A tyrosine on a helix near the N-terminus is a landmark of this site on NifW, a nitrogenase-stabilizing protein from Gammaproteobacteria. The site also includes further hydrophobic helical residues and a loop with two adjacent aspartates. The binder was a nanobody of 121 residues, and both chains are numbered sequentially, without antibody conventions. All structures and binding effects described here were computed, and however reasonable they look, none was measured.

Target sequence: MEQALDYFEIGYESKFINEHRSQIVKRFNGNLILAKPDDWFAARRTLKNAYCKVQRSQFTKETRQACRGCTTCQRC

Starting nanobody sequence: QVQLQESGGGLVQAGGSLRLSCAASRSGVLPLRWNWYRQPPGMQRELVATITLSGRTNYADSVKGRFTISRDRARNTVYLQMNSLKPEDTGVYYCNAFILIFLGIDLEDYWGQGTQVTVSS

Here is the predicted structure of the unmutated complex.
């Protein structure tokens, strides 16, 4: 997983990956199958969106609203 | 496990044409890059052609204008169209793919077994 995120230049935290590996893999699989990306940029977007969705799922309702202005998954 | 299956090799006269194919054997994969390599008799394996996920291609100088790499995204298959063949093009041709495997989100390189191309003068 980490090698793939590095290849696509997607920022991640190793601790988060280790704690949520199965959830992240499941989300990546679903998004890859649905998106069928046709270039590096589309594949990167597909994986980044899946990773960010798992991150956001760890926040409360109020916390998610506070992160609405965040431009990176790493800082929400 | 992914297996790459090459086909289309054979014996052809100089000036002739061949089309090589290579297919990945499973679903749940995204080939990010395909390569064709060749190994001439008694020589080291050399890169012949590359195609990326987006379809960007690169060729060895020795084959530019004669060889064309292409892919079928739906079938996870890469092709090498070889025109104006020369005796120097004789060798074992290997397909290679850099693949994203969905199951564990792993990046892996895979190699075919090779297919013989012989160009007679």
């Amino acid at each position: 997983m980490e090698q793939a995120l590095d290849y696509f230049e997607i920022g991640y935290e190793s601790k988060f990956i280790n704690e949520h590996r199965s959830q992240i893999v499941k989300r990546f699989n679903g998004n890859l199958i649905l998106a069928k990306p046709d270039d590096w940029f589309a594949a990167r977007r597909t994986l980044k969106n899946a990773y960010c969705k798992v991150q956001r799922s760890q926040f409360t309702k109020e916390t998610r609203q506070a992160c609405r202005g965040c431009t990176t998954c790493q800082r929400c | 496990q992914v297996q790459l299956q090459e086909s289309g090799g054979g014996l052809v006269q100089a000036g002739g044409s061949l089309r090589l194919s290579c297919a990945a054997s499973r679903s749940g994969v995204l080939p990010l890059r395909w390569n064709w390599y060749r190994q001439p008799p008694g020589m080291q394996r050399e890169l012949v052609a590359t195609i990326t996920l987006s379809g960007r291609t690169n060729y060895a100088d020795s084959v530019k204008g004669r060889f064309t790499i292409s892919r079928d995204r739906a079938r996870n298959t890469v092709y090498l169209q070889m025109n104006s063949l020369k005796p120097e093009d004789t060798g074992v041709y290997y397909c290679n793919a850099f693949i994203l495997i969905f199951l564990g989100i792993d990046l892996e390189d895979y190699w075919g077994q090779g297919t013989q191309v012989t160009v007679s003068s």

In the starting model, the nanobody's CDR1 residue L32 lay against target Y7 and F8, while L53 and S54 of CDR2 and framework R73 met the aspartate loop. CDR3 supplied F98, L100, F102, I105 and L107. This design was the first reference, and each variant was built from and compared with the reference of the time. All mutations are in the nanobody.

F102L replaced a CDR3 phenylalanine that rested on target L32 and I33 and made a backbone hydrogen bond to target N29. The variant was predicted to bind more weakly and was dropped. Leucine kept the hydrogen bond and target L32 but lost I33, and binder L100 and L107 each lost a contact. The shorter side chain probably could not span both hydrophobic residues.

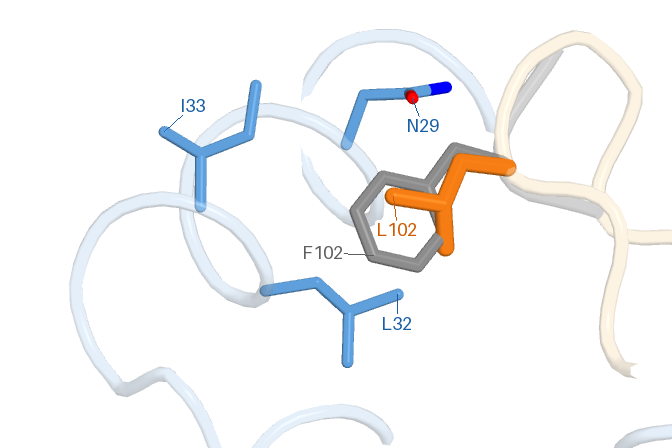
F102L beside target N29, L32 and I33, with the old side chain in gray, the new one in orange and target residues in blue. Only one of the repeated predictions is pictured each time, with dashes for its possible hydrogen bonds; the description keeps to bonds found in a majority of the models.

S54G removed a CDR2 side chain that lay against target D39. Predicted affinity increased, and the variant became the reference. Glycine only grazed target D38 and D39, so new packing did not explain the gain. It may have relieved crowding or let the CDR2 backbone bend more comfortably.

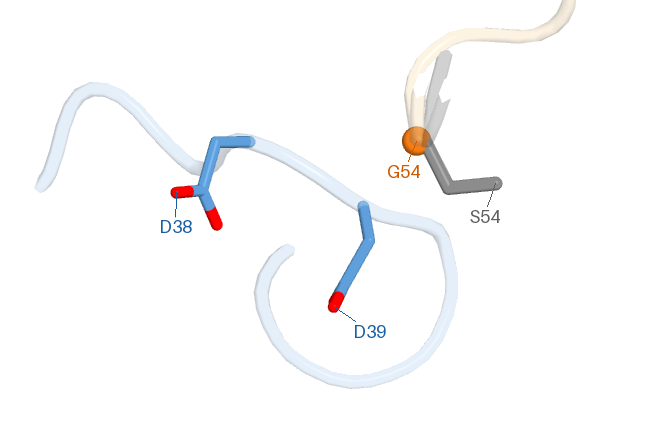
S54G beside target D38 and D39.

L32Y+L53E+G104H+L107Q altered all three CDRs. Binder L32 had contacted target Y7 and F8, L53 had met D38 and D39, G104 had brushed M1 and V25, and L107 had covered Q3, A4 and Y7. The predicted loss was large, and no reliable binding pose emerged. A glutamate facing two aspartates and a polar replacement for L107 were both plausible causes, but the four effects could not be separated.

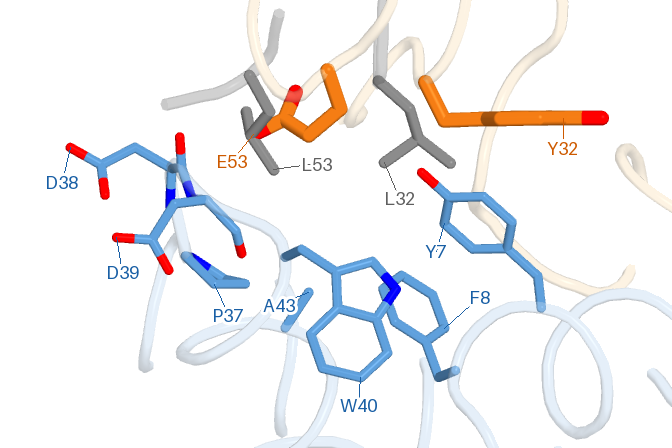
L53E and L32Y with target Y7, F8, P37, D38, D39, W40 and A43.

V29I+L103D+G104T+D106E changed peripheral residues. V29 in CDR1 had no stable contact, while in CDR3 L103 skimmed target V25 and N29, G104 skimmed M1 and V25, and D106 skimmed M1. The combination was computed to be favorable and became the reference. The new residues touched the target lightly or had no steady contact, and binder F102 lost its hydrogen bond to N29. The contacts thus offered no explanation, although replacing a largely unengaged leucine with a polar residue might have suited the loop.

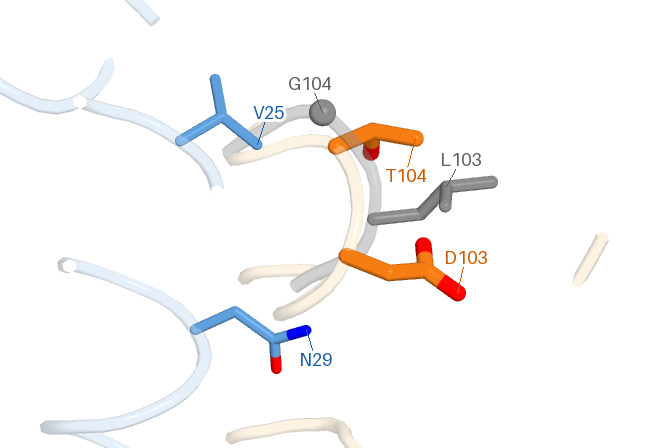
L103D and G104T near target V25 and N29.

G54Y+D103T exchanged two residues in marginal contact, G54 with target D38 and D39, and D103 with V25 and N29. It was predicted to weaken binding and was not kept. Y54 reached target W40 and F41, and other binder residues gained contacts, but binder L32 lost F8, L53 lost D38 and F98 lost Y7. The bulky ring may have shifted the nanobody, trading established contacts for less useful ones.

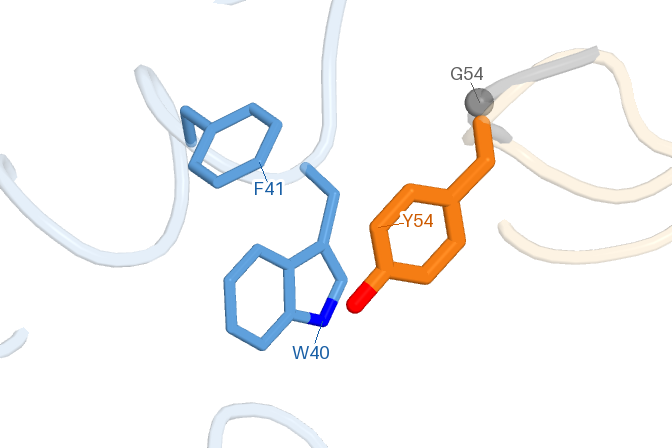
G54Y with target W40 and F41, the old binder laid onto the new pose.

L100M+F102Y+D103E+I105D reworked CDR3. L100 had touched target L32, F102 had touched L32 and I33, and D103 had been peripheral. I105 had nestled against target M1, V25 and F28, with a backbone-to-backbone hydrogen bond to M1. Predicted affinity decreased sharply, and the complex could not be modelled with confidence. I105D was a likely contributor, since burying a carboxylate among nonpolar groups is costly.

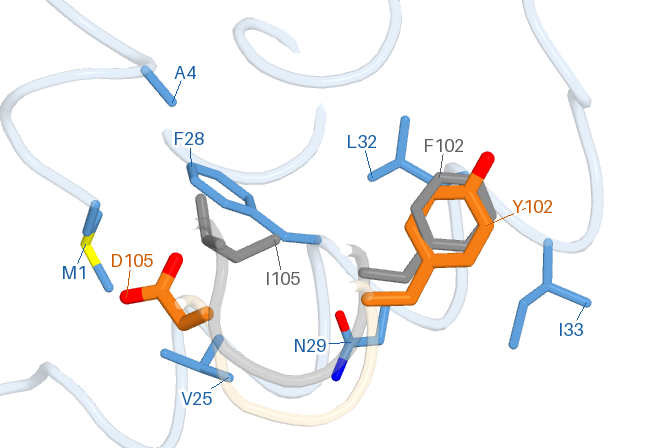
I105D and F102Y with target M1, A4, V25, F28, N29, L32 and I33.

E108G removed a CDR3 glutamate that had no persistent target contact. Predicted affinity was essentially unchanged, and the reference stood. Glycine made no steady contact either, suggesting that this side chain mattered little to the interface.

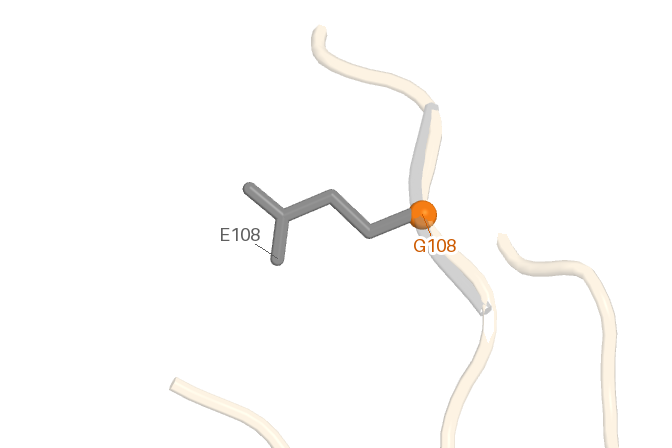
E108G, with no target residue close enough to be drawn.

F98L+F102L+D103W+L107A changed the marginal D103 and three packing residues: F98 on target Y7, F102 on L32 and I33, and L107 on A4 and Y7. The variant was predicted to bind much more weakly. L98 still touched Y7, but A107 did not, and L102 met target F28 and L32 while again missing I33. New backbone hydrogen bonds, from A107 to target Q3 and from binder L32 to target Y7, apparently could not make up for three smaller hydrophobic side chains.

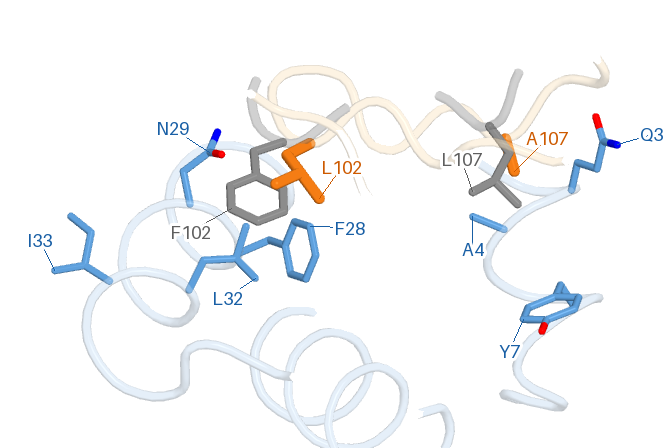
F102L and L107A with target Q3, A4, Y7, F28, N29, L32 and I33.

I101D put a charge at a CDR3 position with no stable target contact. The mutation was computed to be unfavorable and was discarded. D101 also stayed clear of the target, but its neighbors rearranged: L100 moved from target L32 to F28, and F102 regained the N29 hydrogen bond while losing I33. The isoleucine may have helped shape the loop that presented these residues.

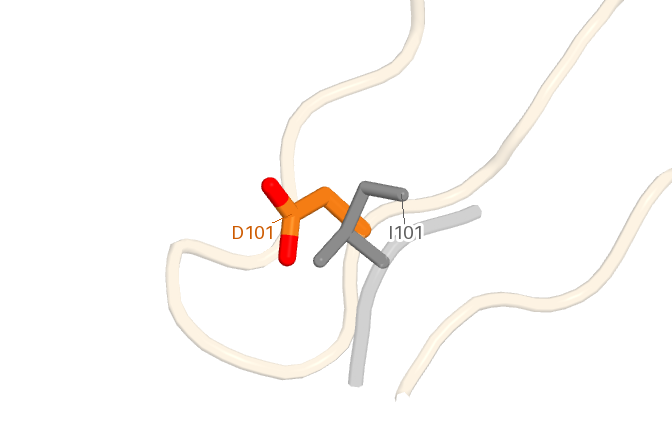
I101D, with no target residue near enough to be shown.

F102M+E108G paired a new replacement for the phenylalanine on target L32 and I33 with removal of the noncontacting glutamate. The result was a predicted gain, and this variant became the reference. M102 held both target residues, although binder L100 lost its contact with target L32. Because E108G alone had been neutral, methionine was the likely source of the gain. Its long, flexible chain could plausibly reach I33 where leucine could not, and fit more closely than a rigid ring.

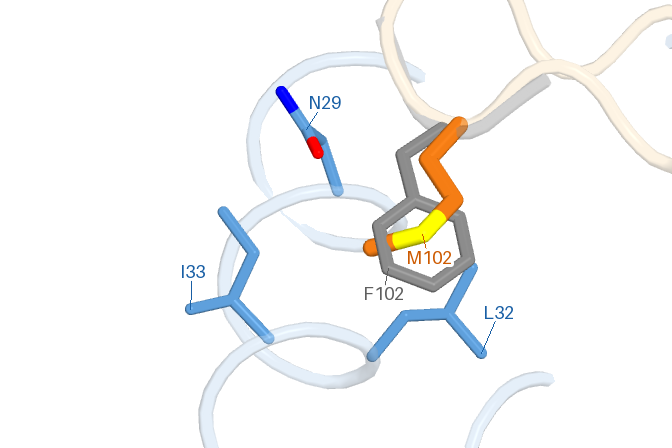
F102M beside target N29, L32 and I33.

I105R+L107G replaced the CDR3 residues covering target M1, V25 and F28 and target Q3, A4 and Y7, respectively. A large loss was predicted, with no dependable pose. Arginine brought a charge to a nonpolar surface and glycine left no side chain to pack, so either could have undermined this part of the interface.

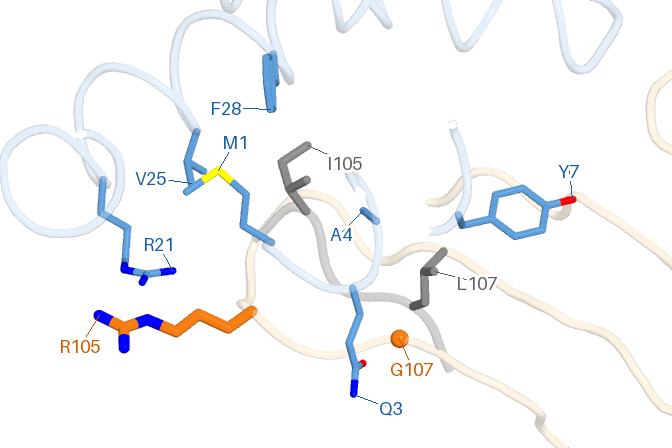
I105R and L107G with target M1, Q3, A4, Y7, R21, V25 and F28, the variant laid onto the earlier design's pose.

L30Y+M102Q changed a CDR1 leucine that grazed target L32, P37 and A43, along with the methionine on target L32 and I33. The pair was predicted to weaken binding greatly. Y30 settled against target L32 and P37 and hydrogen-bonded to the P37 backbone, but Q102 lost I33. Glutamine is close to methionine in length, so its polar amide may have been the problem, though a cost from the tyrosine could not be excluded.

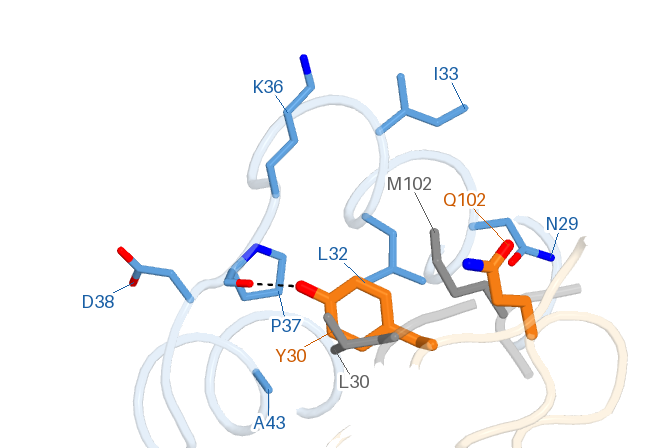
L30Y and M102Q with target N29, L32, I33, K36, P37, D38 and A43.

L107Y enlarged the CDR3 residue lying on target Q3, A4 and Y7. Predicted affinity fell steeply. Tyrosine touched the same three residues, but binder F98 lost its contact with Y7. The larger ring probably crowded a surface that leucine had shared with F98.

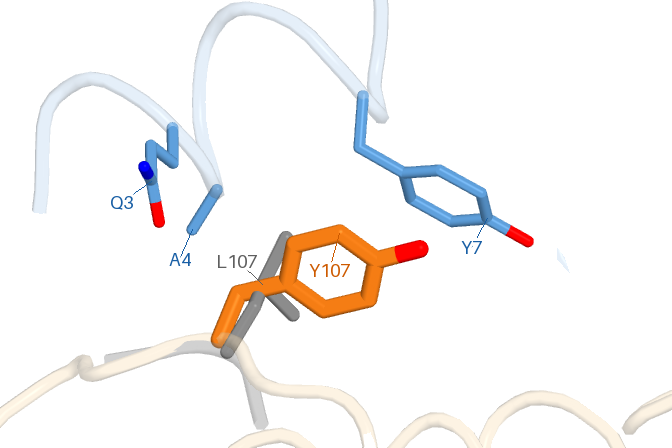
L107Y beside target Q3, A4 and Y7.

L30F+L53I+M102F+E106M altered the lightly engaged L30, L53 on target D38 and D39, M102 on target L32 and I33, and the noncontacting E106. The set was computed to be highly unfavorable. F30 gained packing on target P37 and A43, and I53 kept both aspartates, but F102 reached only target L32. Binder R73 also lost its hydrogen bond to the D38 backbone. Both losses may have mattered, and no single mutation could be blamed.

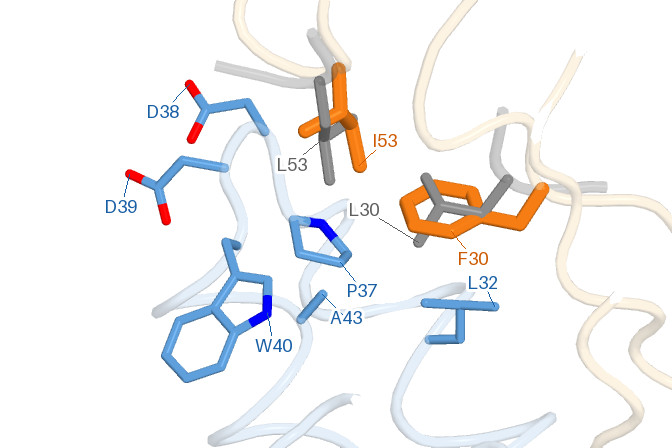
L53I and L30F with target L32, P37, D38, D39, W40 and A43.

G54M+M102Y+D103Q+I105K changed two marginal residues, G54 and D103, together with M102 on target L32 and I33 and I105 on M1, V25 and F28. The variant was predicted to bind far more weakly and had no credible pose. Every variant with a charge at position 105 had behaved this way, which suggested a need for nonpolar packing there, although each carried other mutations.

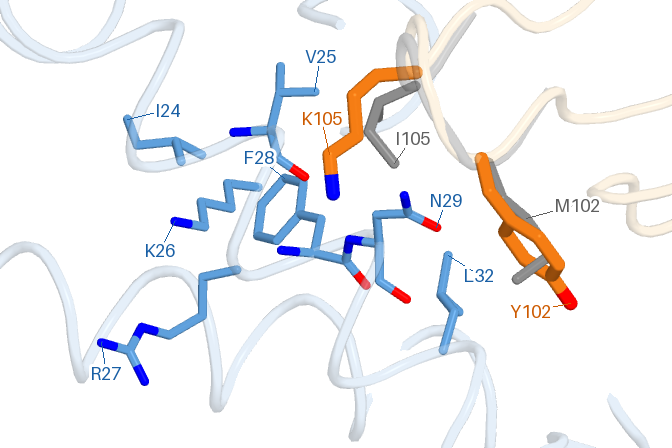
I105K and M102Y with target I24, V25, K26, R27, F28, N29 and L32, the variant laid onto the earlier design's pose.

L53I+D103W replaced the leucine against target D38 and D39 and the aspartate that brushed V25 and N29. The predicted loss was again large. I53 kept its partners and W103 hardly engaged the target. Binder G54 and M102 gained backbone hydrogen bonds, but M102 lost target I33. An exposed tryptophan may have disturbed CDR3, or isoleucine's branching may have fitted CDR2 poorly.

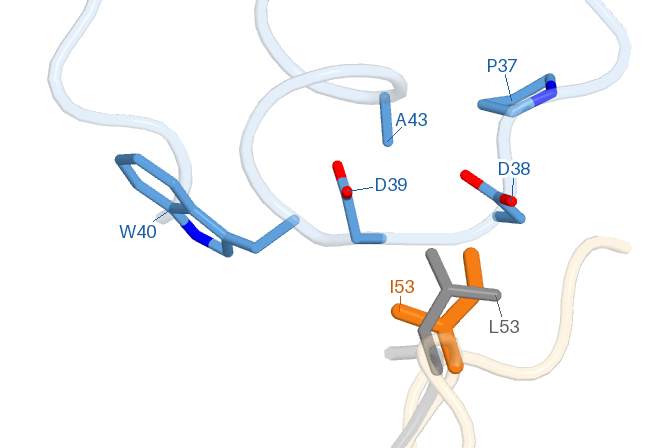
L53I beside target P37, D38, D39, W40 and A43.

L53R+G54N changed both CDR2 residues facing target D38 and D39. Predicted affinity decreased greatly. R53 hydrogen-bonded to the target P37 backbone and N54 to the D38 backbone, but binder R73 lost both its hydrogen bond and its packing with D38, and binder L32 lost F8. Although a positive charge would seem to suit an acidic loop, the new residues appeared to displace existing interactions.

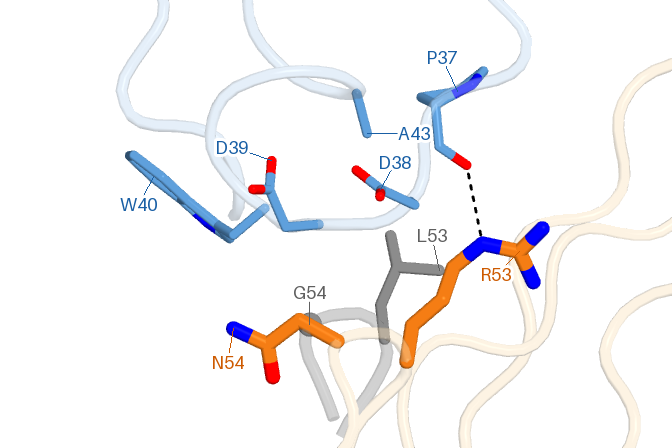
L53R and G54N with target P37, D38, D39, W40 and A43.

L53I+F98L+I105W+E106D replaced L53 on target D38 and D39, F98 on Y7, I105 on M1, V25 and F28, and the noncontacting E106. The combination was computed to be strongly unfavorable. W105 kept the isoleucine's contacts, added target A4, L32 and L47, and hydrogen-bonded to N29. However, M102 lost I33, L107 lost Y7, and I53 moved from the aspartates to W40. The tryptophan may have won its broader footprint at its neighbors' expense.

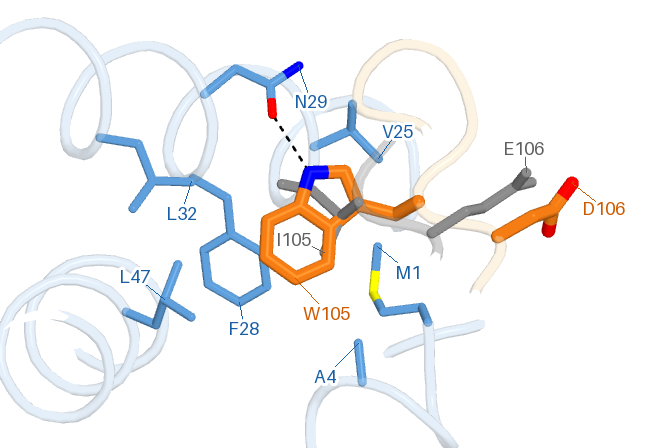
I105W and E106D with target M1, A4, V25, F28, N29, L32 and L47.

The best design was therefore the reference established by F102M+E108G, which carried V29I+S54G+F102M+L103D+G104T+D106E+E108G relative to the start. It was predicted to bind much more tightly than the starting nanobody, and its interface was modelled with confidence.

Final nanobody sequence: QVQLQESGGGLVQAGGSLRLSCAASRSGILPLRWNWYRQPPGMQRELVATITLGGRTNYADSVKGRFTISRDRARNTVYLQMNSLKPEDTGVYYCNAFILIMDTIELGDYWGQGTQVTVSS

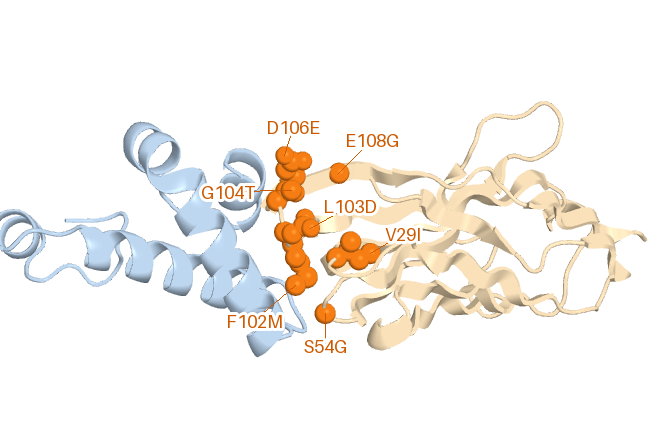
The whole final complex, with the target in pale blue, the binder in pale orange and the side chains that differ from the start as orange spheres.

For this target, the predictions favored hydrophobic side chains of well-matched size. Binder L32, F98 and L107 shared target Y7, with leucine preferred to tyrosine at 107. Position 102 did best with methionine, nonpolar and long enough to cover target L32 and I33. Isoleucine at 105 covered target M1, V25 and F28 while its backbone bonded to M1, and it was never improved upon, though never mutated alone. At the aspartate loop, the favored arrangement was leucine at 53, glycine at 54 and R73 bonded to the D38 backbone. Polar residues were accommodated at peripheral positions 103, 104 and 106.

The predictions argued against charge at 105, or at 101 despite its lack of direct contact, and against extra bulk at 54, 105 or 107. New hydrogen bonds and larger footprints were repeatedly a poor exchange for lost contacts with target Y7, I33 or D38.